The target is a colicin E3-like ribonuclease domain-containing protein from Bacillota.

Target sequence: MEKSERNWREVPFKDYPVVEFLALHRTNHRWKKEWIHTDKKKRRYYHKDPLHGEVEVYDKNGYHIGVLTPQGDHHPTKGKVEGRTINI

Starting nanobody binder, numbered sequentially rather than by an antibody scheme: QLQLVESGGGLVQAGGSLRLSCTASGSTKVMGWFRQGPGKEREFVASITKRKGKIRYVDSVKGRFTISRDNAKNTLYLQMNSLKSEDTAVYYCAAYLLFQDDGEMHWGKGTRVTVSS

A model of the two together, with the target as the first chain:
């Protein structure tokens, strides 16, 4: 293998494939120590789950709507968490 | 249902070129290419937005690969020049749909590119 198996917890969020693919940019808001990112139209908000190396997704009002893999697929077992929000 | 059909893969010597195509059965907001090398996770290669045509590349392909699109044909292209053995992978066309609350990725079946030394 040209690279060792990297766990996504250690990869900077800006280097996640889905972040690059969607051209997400950092906002001035944070969830704990993780910078919140958004798309150009501010339709969705995203931050890294540093414990699992996954992507937490929120709607335009800051309500949690799901979890993506670093590649942008729906997480196979995790989904929307009712009542989870971020401040934006 | 959105369908993505890739073509253009094959065997090529290092230093050579290939052009990949991906035809979409419908309109998408962002399209692009990912690749999966032997024993690796799928990684981002390039993307292009539909309206403004904003282009992004992974650093390892900048200056060698060019992404483009033909709106009239719903077709995405990847021109790959100066190919290296490290470019060997299955290349997947990808699109992101924003119809639903959380959006989701759509993938083609992939086209294999093998770069021989």
């Amino acid at each position: 293998m040209e690279k060792s198996e990297r766990n996504w917890r250690e990869v900077p969020f800006k280097d996640y494939p889905v972040v690059e693919f969607l051209a997400l940019h950092r906002t001035n808001h944070r969830w704990k120590k993780e910078w919140i990112h958004t798309d150009k139209k501010k339709r969705r908000y995203y931050h890294k789950d540093p414990l699992h190396g996954e992507v937490e997704v929120y709607d335009k009002n800051g309500y949690h709507i799901g979890v993506l893999t670093p590649q942008g697929d729906h997480h196979p077992t995790k989904g929307k968490v009712e009542g989870r929000t971020i401040n934006i | 249902q959105l369908q993505l059909v890739e073509s253009g893969g094959g065997l090529v010597q290092a230093g050579g070129s290939l052009r990949l195509s991906c035809t979409a059965s419908g309109s998408t907001k962002v399209m692009g290419w990912f690749r999966q090398g032997p024993g690796k996770e799928r990684e981002f290669v390039a993307s292009i937005t539909k309206r403004k045509g904003k282009i992004r590349y992974v650093d390892s392909v900048k200056g060698r690969f060019t992404i483009s699109r033909d709106n009239a044909k719903n077709t995405l292209y990847l021109q790959m020049n100066s190919l290296k053995s490290e470019d060997t992978a299955v290349y997947y066309c990808a699109a992101y749909l924003l119809f639903q609350d959380d959006g989701e990725m759509h993938w083609g079946k992939g086209t294999r590119v093998t770069v021989s030394s």

All structures and binding effects described here are computed, not measured.

The binder's K54 only grazes the target's A23. Does K54N deserve priority when choosing which binders to make?

Not particularly; predicted binding is about the same. The asparagine just brushes target K40, and binder K52 no longer sits near that like charge. The position seems too peripheral to matter much, and the starting sequence remains the working design.

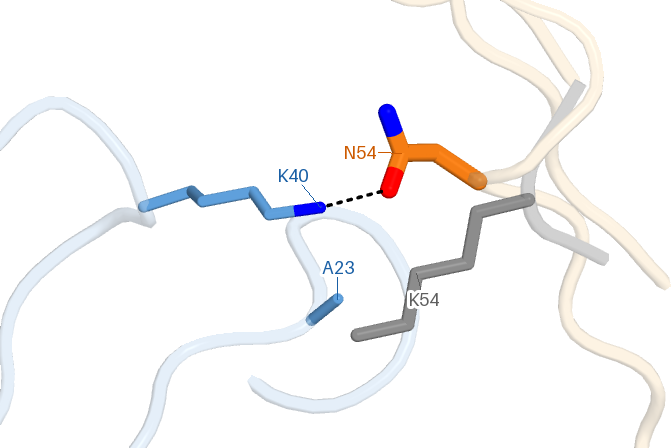
K54N, with the old side chain in gray, the new one in orange, and target A23 and K40 in blue. These views use one predicted model apiece and draw its polar contacts as dashes; some don't hold up in repeat predictions, and the text doesn't count them.

Binder V30 rests against the ring of target F21. What happens to binding with V30S?

Predicted binding decreases, and the binder has no reliable modelled position on the target. A small, polar serine is probably a poor substitute for valine against an aromatic ring. V30 stays.

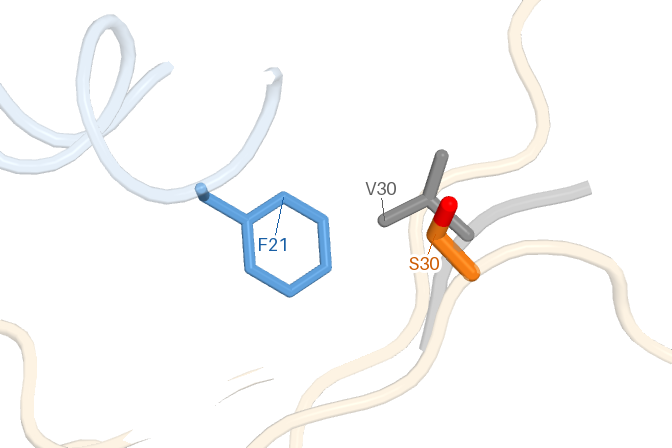
V30S beside target F21.

Binder G103 makes a hydrogen bond through its backbone to target H74. Is G103V a gain, a loss or a wash?

A predicted gain. The valine lies against target I65 instead. Binder Y96 leaves target F21 and hydrogen-bonds to target R44 and Y46, while the backbone of binder F99 also bonds to R44. Valine's hydrophobic contact likely helps, and it may steady the loop. G103V enters the working design.

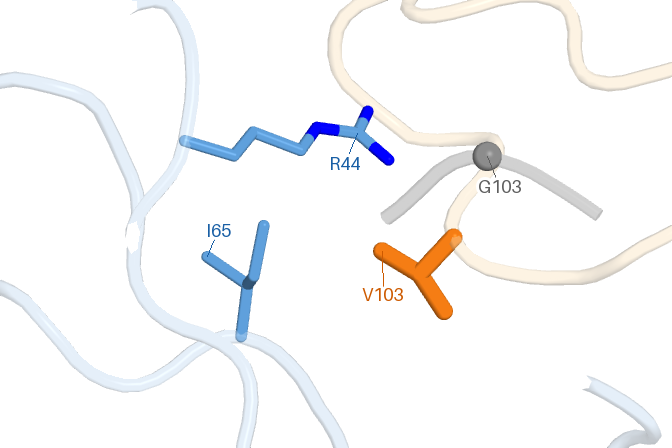
G103V with target R44 and I65.

Binder R56 hydrogen-bonds to the backbone of target E20 and leans on target A23. Does R56Y hurt binding?

Yes, it is predicted to hurt badly. No trustworthy model of the complex emerges, so the new contacts are unknown. A broad, rigid ring may not fit where the flexible arginine lies. R56 is retained.

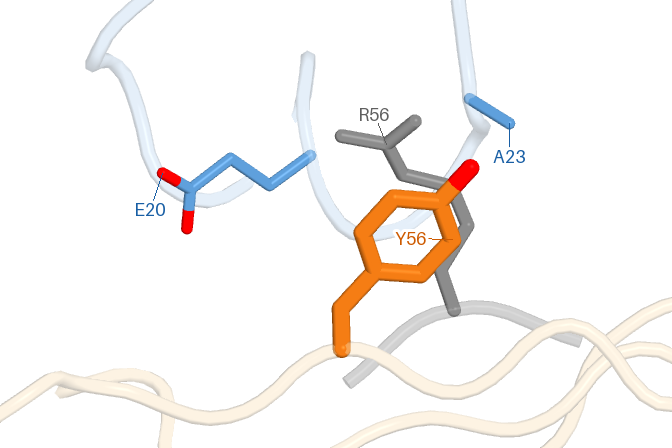
R56Y near target E20 and A23.

Binder M105 touches target F21 and G72, and shares a backbone-to-backbone hydrogen bond with G72. Should M105L be prioritized?

Yes; predicted binding rises. Leucine keeps those contacts and also reaches target V18. Elsewhere, the backbone of binder Q100 bonds to target R44, and binder V103 meets target L68. A branched, less flexible side chain may suit this hydrophobic patch better. M105L is carried forward.

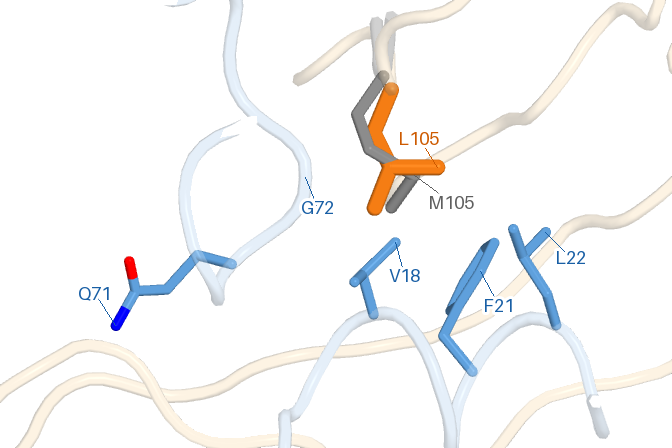
M105L among target V18, F21, L22, Q71 and G72.

Binder L105 now contacts target V18, F21 and G72. How does binding respond to L105I?

It is expected to stay put. Isoleucine loses V18 but holds F21 and G72, including the backbone bond. This suggests that the V18 contact is dispensable and that either branched hydrophobic residue serves. The working design keeps leucine.

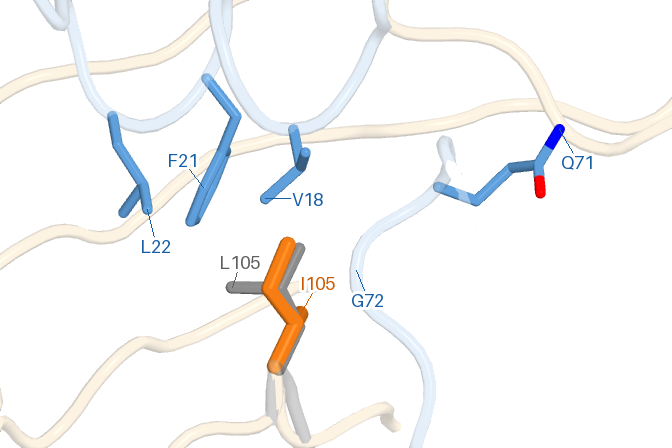
L105I among target V18, F21, L22, Q71 and G72.

The backbone of binder D102 hydrogen-bonds to target R44. For D102L, is it gain, loss or wash?

A large predicted loss, with no dependable placement of the binder. Leucine might change the loop's preferred shape, but it has the same backbone groups as aspartate, so the old contact does not explain the result. D102 stays.

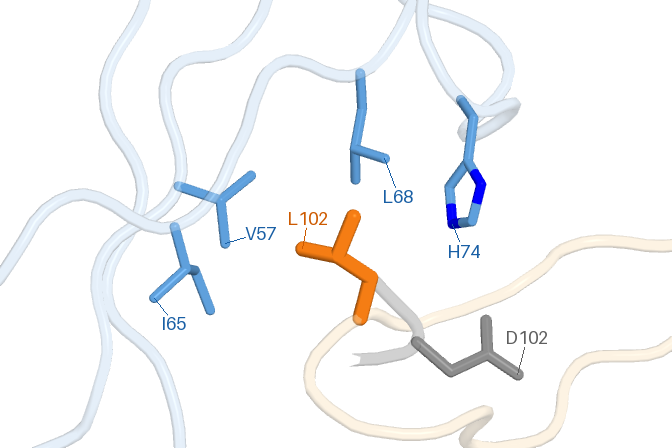
D102L with target V57, I65, L68 and H74.

Binder E104 lies against target H74 and hydrogen-bonds to it. Does E104G weaken binding?

No, it is predicted to help. Glycine bonds to H74 through its backbone, so a link survives without a side chain. One possible benefit is the removal of a negative charge from the vicinity of target D73. E104G joins G103V and M105L in the working design.

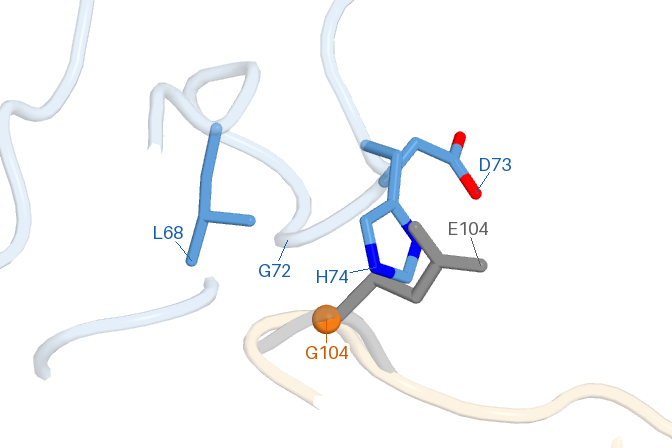
E104G with target L68, G72, D73 and H74.

In this working design, binder K54 sits close to another positive charge, target K40. Is K54N worth prioritizing in this setting?

Not especially; computed binding is essentially unchanged. Asparagine removes the charge and makes only glancing contact with K40. Any repulsion between the lysines is probably weak, and the mutation is not kept.

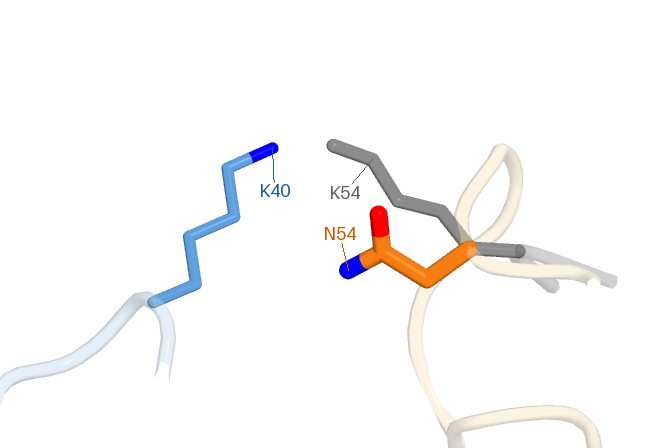
K54N next to target K40.

Binder A94 meets target F21. What happens to binding if A94Y is introduced?

Predicted binding drops sharply. Tyrosine still touches F21, but binder V30 loses that ring, binder F34 loses target P17, and binder E41 loses its bond to the backbone of target R6. Salt bridges appear from binder E41, R42 and D101 to target R6, D73 and K80, respectively. The added bulk probably disturbs a close fit that these charge pairs cannot replace. A94 stays.

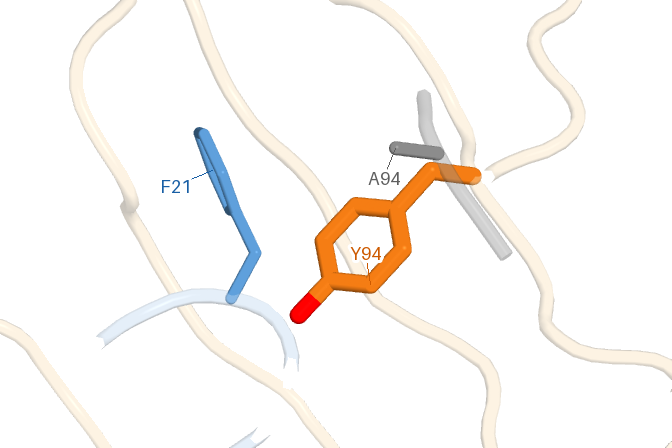
A94Y beside target F21.

Binder D102 still bonds through its backbone to target R44. Does D102Y come out as a gain, a loss or a wash?

A predicted wash. Tyrosine rests on target H74 instead. Binder E41 trades target W8 for K3, binder R42 and V103 gain contacts with target Q71 and G66, respectively, and binder W107 loses its packing against target D73. These shifts may cancel. Since tyrosine is tolerated, neither bulk nor lost charge alone explains the leucine result. Aspartate stays.

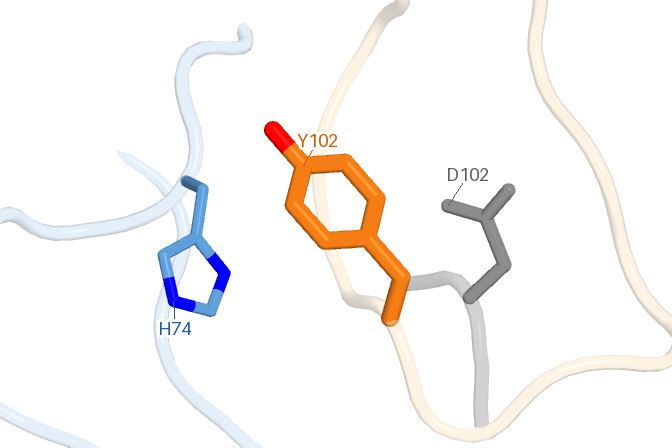
D102Y near target H74.

Binder L105 nestles against target F21 and G72, with a backbone bond to the latter. Does L105K harm binding?

Yes, the predicted harm is severe, and no convincing bound arrangement is found. Lysine would probably bury a charge in a hydrophobic patch, at a high cost in lost hydration. Leucine is retained.

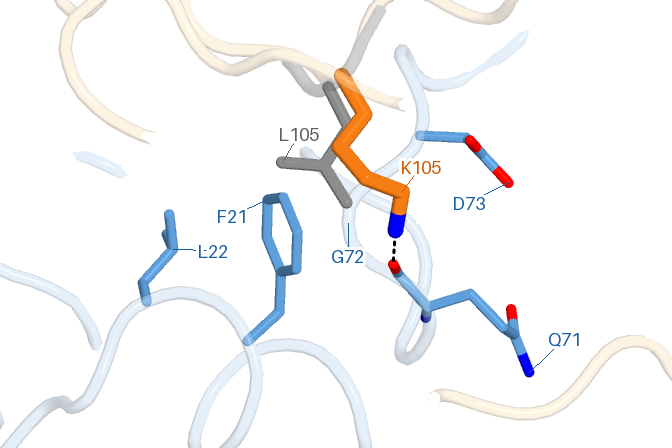
L105K among target F21, L22, Q71, G72 and D73.

Binder K29 lies near the similarly charged target R43. Should K29N move up the list of designs to make?

There is no particular reason; predicted binding holds level. Asparagine scarcely reaches R43. Binder D101 gains a salt bridge to target K80, while binder E41 loses its hydrogen bond and packing with target W8. These changes may offset one another, or each may be minor. K29 stays.

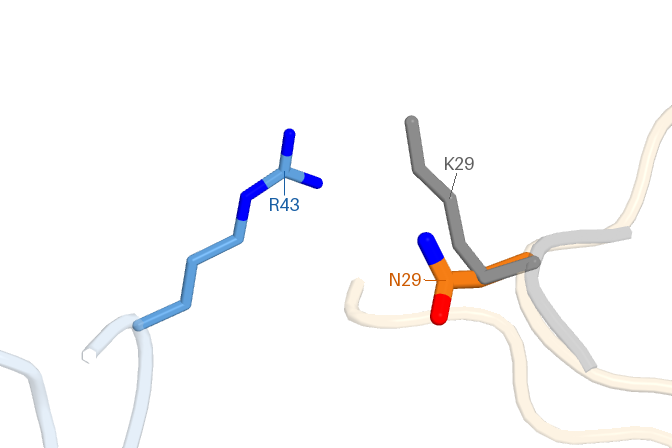
K29N near target R43.

Binder A94 sits against target F21. What does A94M do to binding?

Predicted binding falls steeply, and the complex cannot be modelled with confidence. Methionine is hydrophobic and flexible, yet it fares poorly, as tyrosine does here. Lack of room beside F21 is the likely common cause. Alanine is retained.

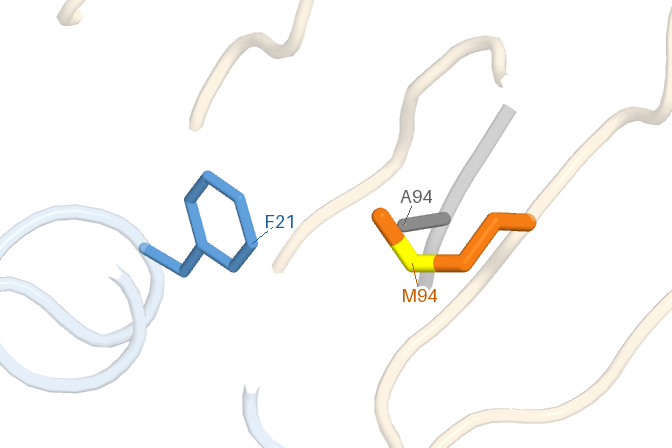
A94M beside target F21.

Binder F99 now makes only slight contact with target R44. Is F99W a gain, a loss or a wash?

A wash, by prediction. Tryptophan hydrogen-bonds to R44 through its own backbone, so the larger ring appears to add little. The working design keeps F99.

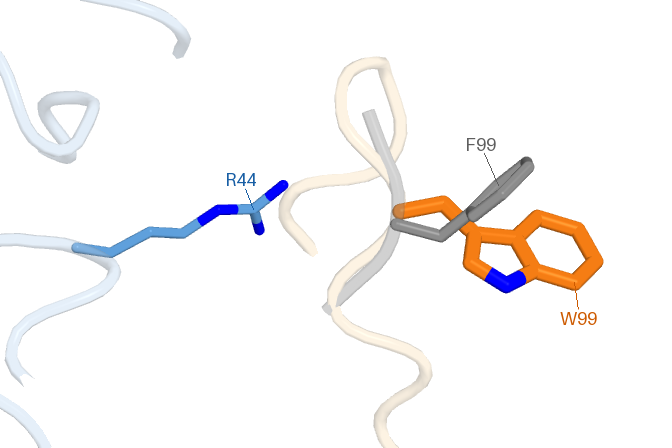
F99W next to target R44.

The backbone of binder G104 bonds to target H74. Does G104H impair binding?

No, modelled binding is essentially unchanged. Histidine lies against target D73 and H74 in place of that bond. With room for a side chain here, the earlier gain more likely reflects removing glutamate than glycine's small size. G104 stays.

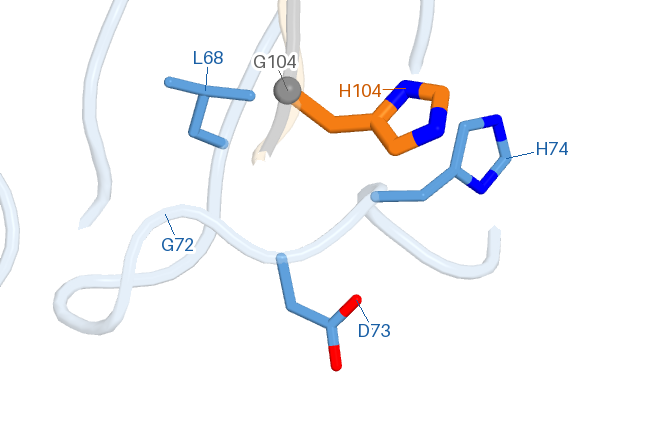
G104H with target L68, G72, D73 and H74.

Binder L98 lies along target R43 and R44. Does L98M merit priority?

Not particularly; expected binding is about the same. Methionine touches both arginines too, and either nonpolar side chain can probably cover their hydrocarbon stems. L98 is kept.

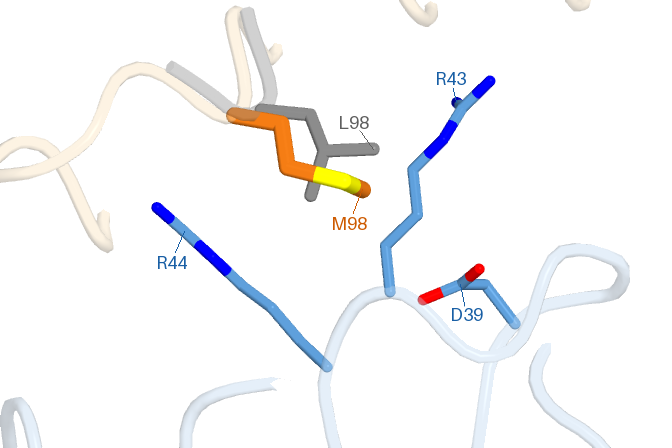
L98M with target D39, R43 and R44.

Binder R56 still bonds to the backbone of target E20 and touches target A23. What happens to binding with R56E?

It is predicted to stay put. Glutamate keeps the A23 contact but loses the hydrogen bond, suggesting that neither that bond nor the positive charge is essential. The working design is unchanged.

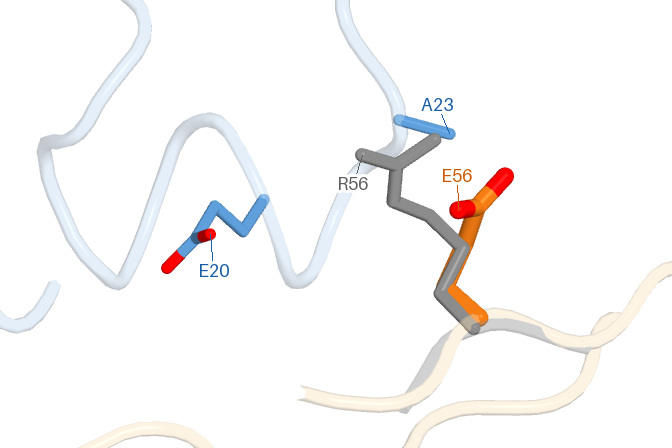
R56E near target E20 and A23.

With binder R56 making those same contacts to target E20 and A23, is R56I a gain, a loss or a wash?

A computed wash. Isoleucine only skims both residues, and binder G39 gains a backbone-to-backbone bond with target S4. Such tolerance points to tyrosine's size or shape as the likely earlier problem. R56 stays.

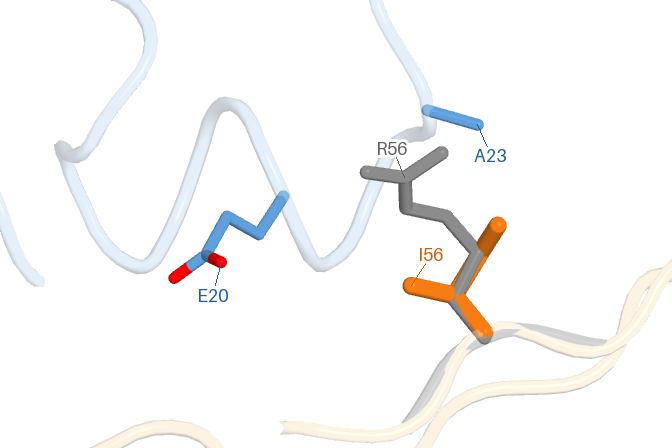
R56I near target E20 and A23.

The best design overall carries G103V, E104G and M105L. It is predicted to bind far better than the start, with a confidently modelled interface.

Final sequence: QLQLVESGGGLVQAGGSLRLSCTASGSTKVMGWFRQGPGKEREFVASITKRKGKIRYVDSVKGRFTISRDNAKNTLYLQMNSLKSEDTAVYYCAAYLLFQDDVGLHWGKGTRVTVSS

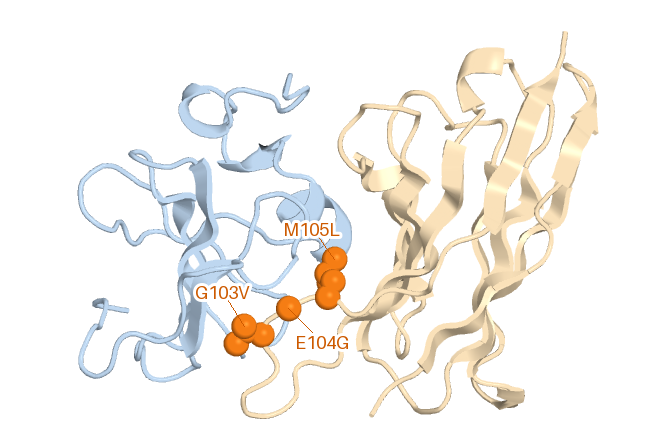
The final complex, with the target in pale blue, the binder in pale orange, and side chains that differ from the start as orange spheres.

The predictions favor a snug, largely hydrophobic enclosure for target F21, formed by binder V30, F34, F44, S47, A94 and L105. Within it, they prefer nonpolar valine at 30, a small residue at 94, and leucine or isoleucine at 105. Along the binder's long loop, they favor valine at 103 against target I65, and glycine or histidine over glutamate at 104. Modelled hydrogen bonds complete this surface, from binder Y96 to target R44 and Y46, from the loop's backbone to target R44, G72 and H74, and from binder W107 to target D73.

The mutations tried at binder positions 29, 54, 98 and 99 make little predicted difference. The predictions argue against serine at 30, bulk at 94, lysine at 105, tyrosine at 56 and leucine at 102.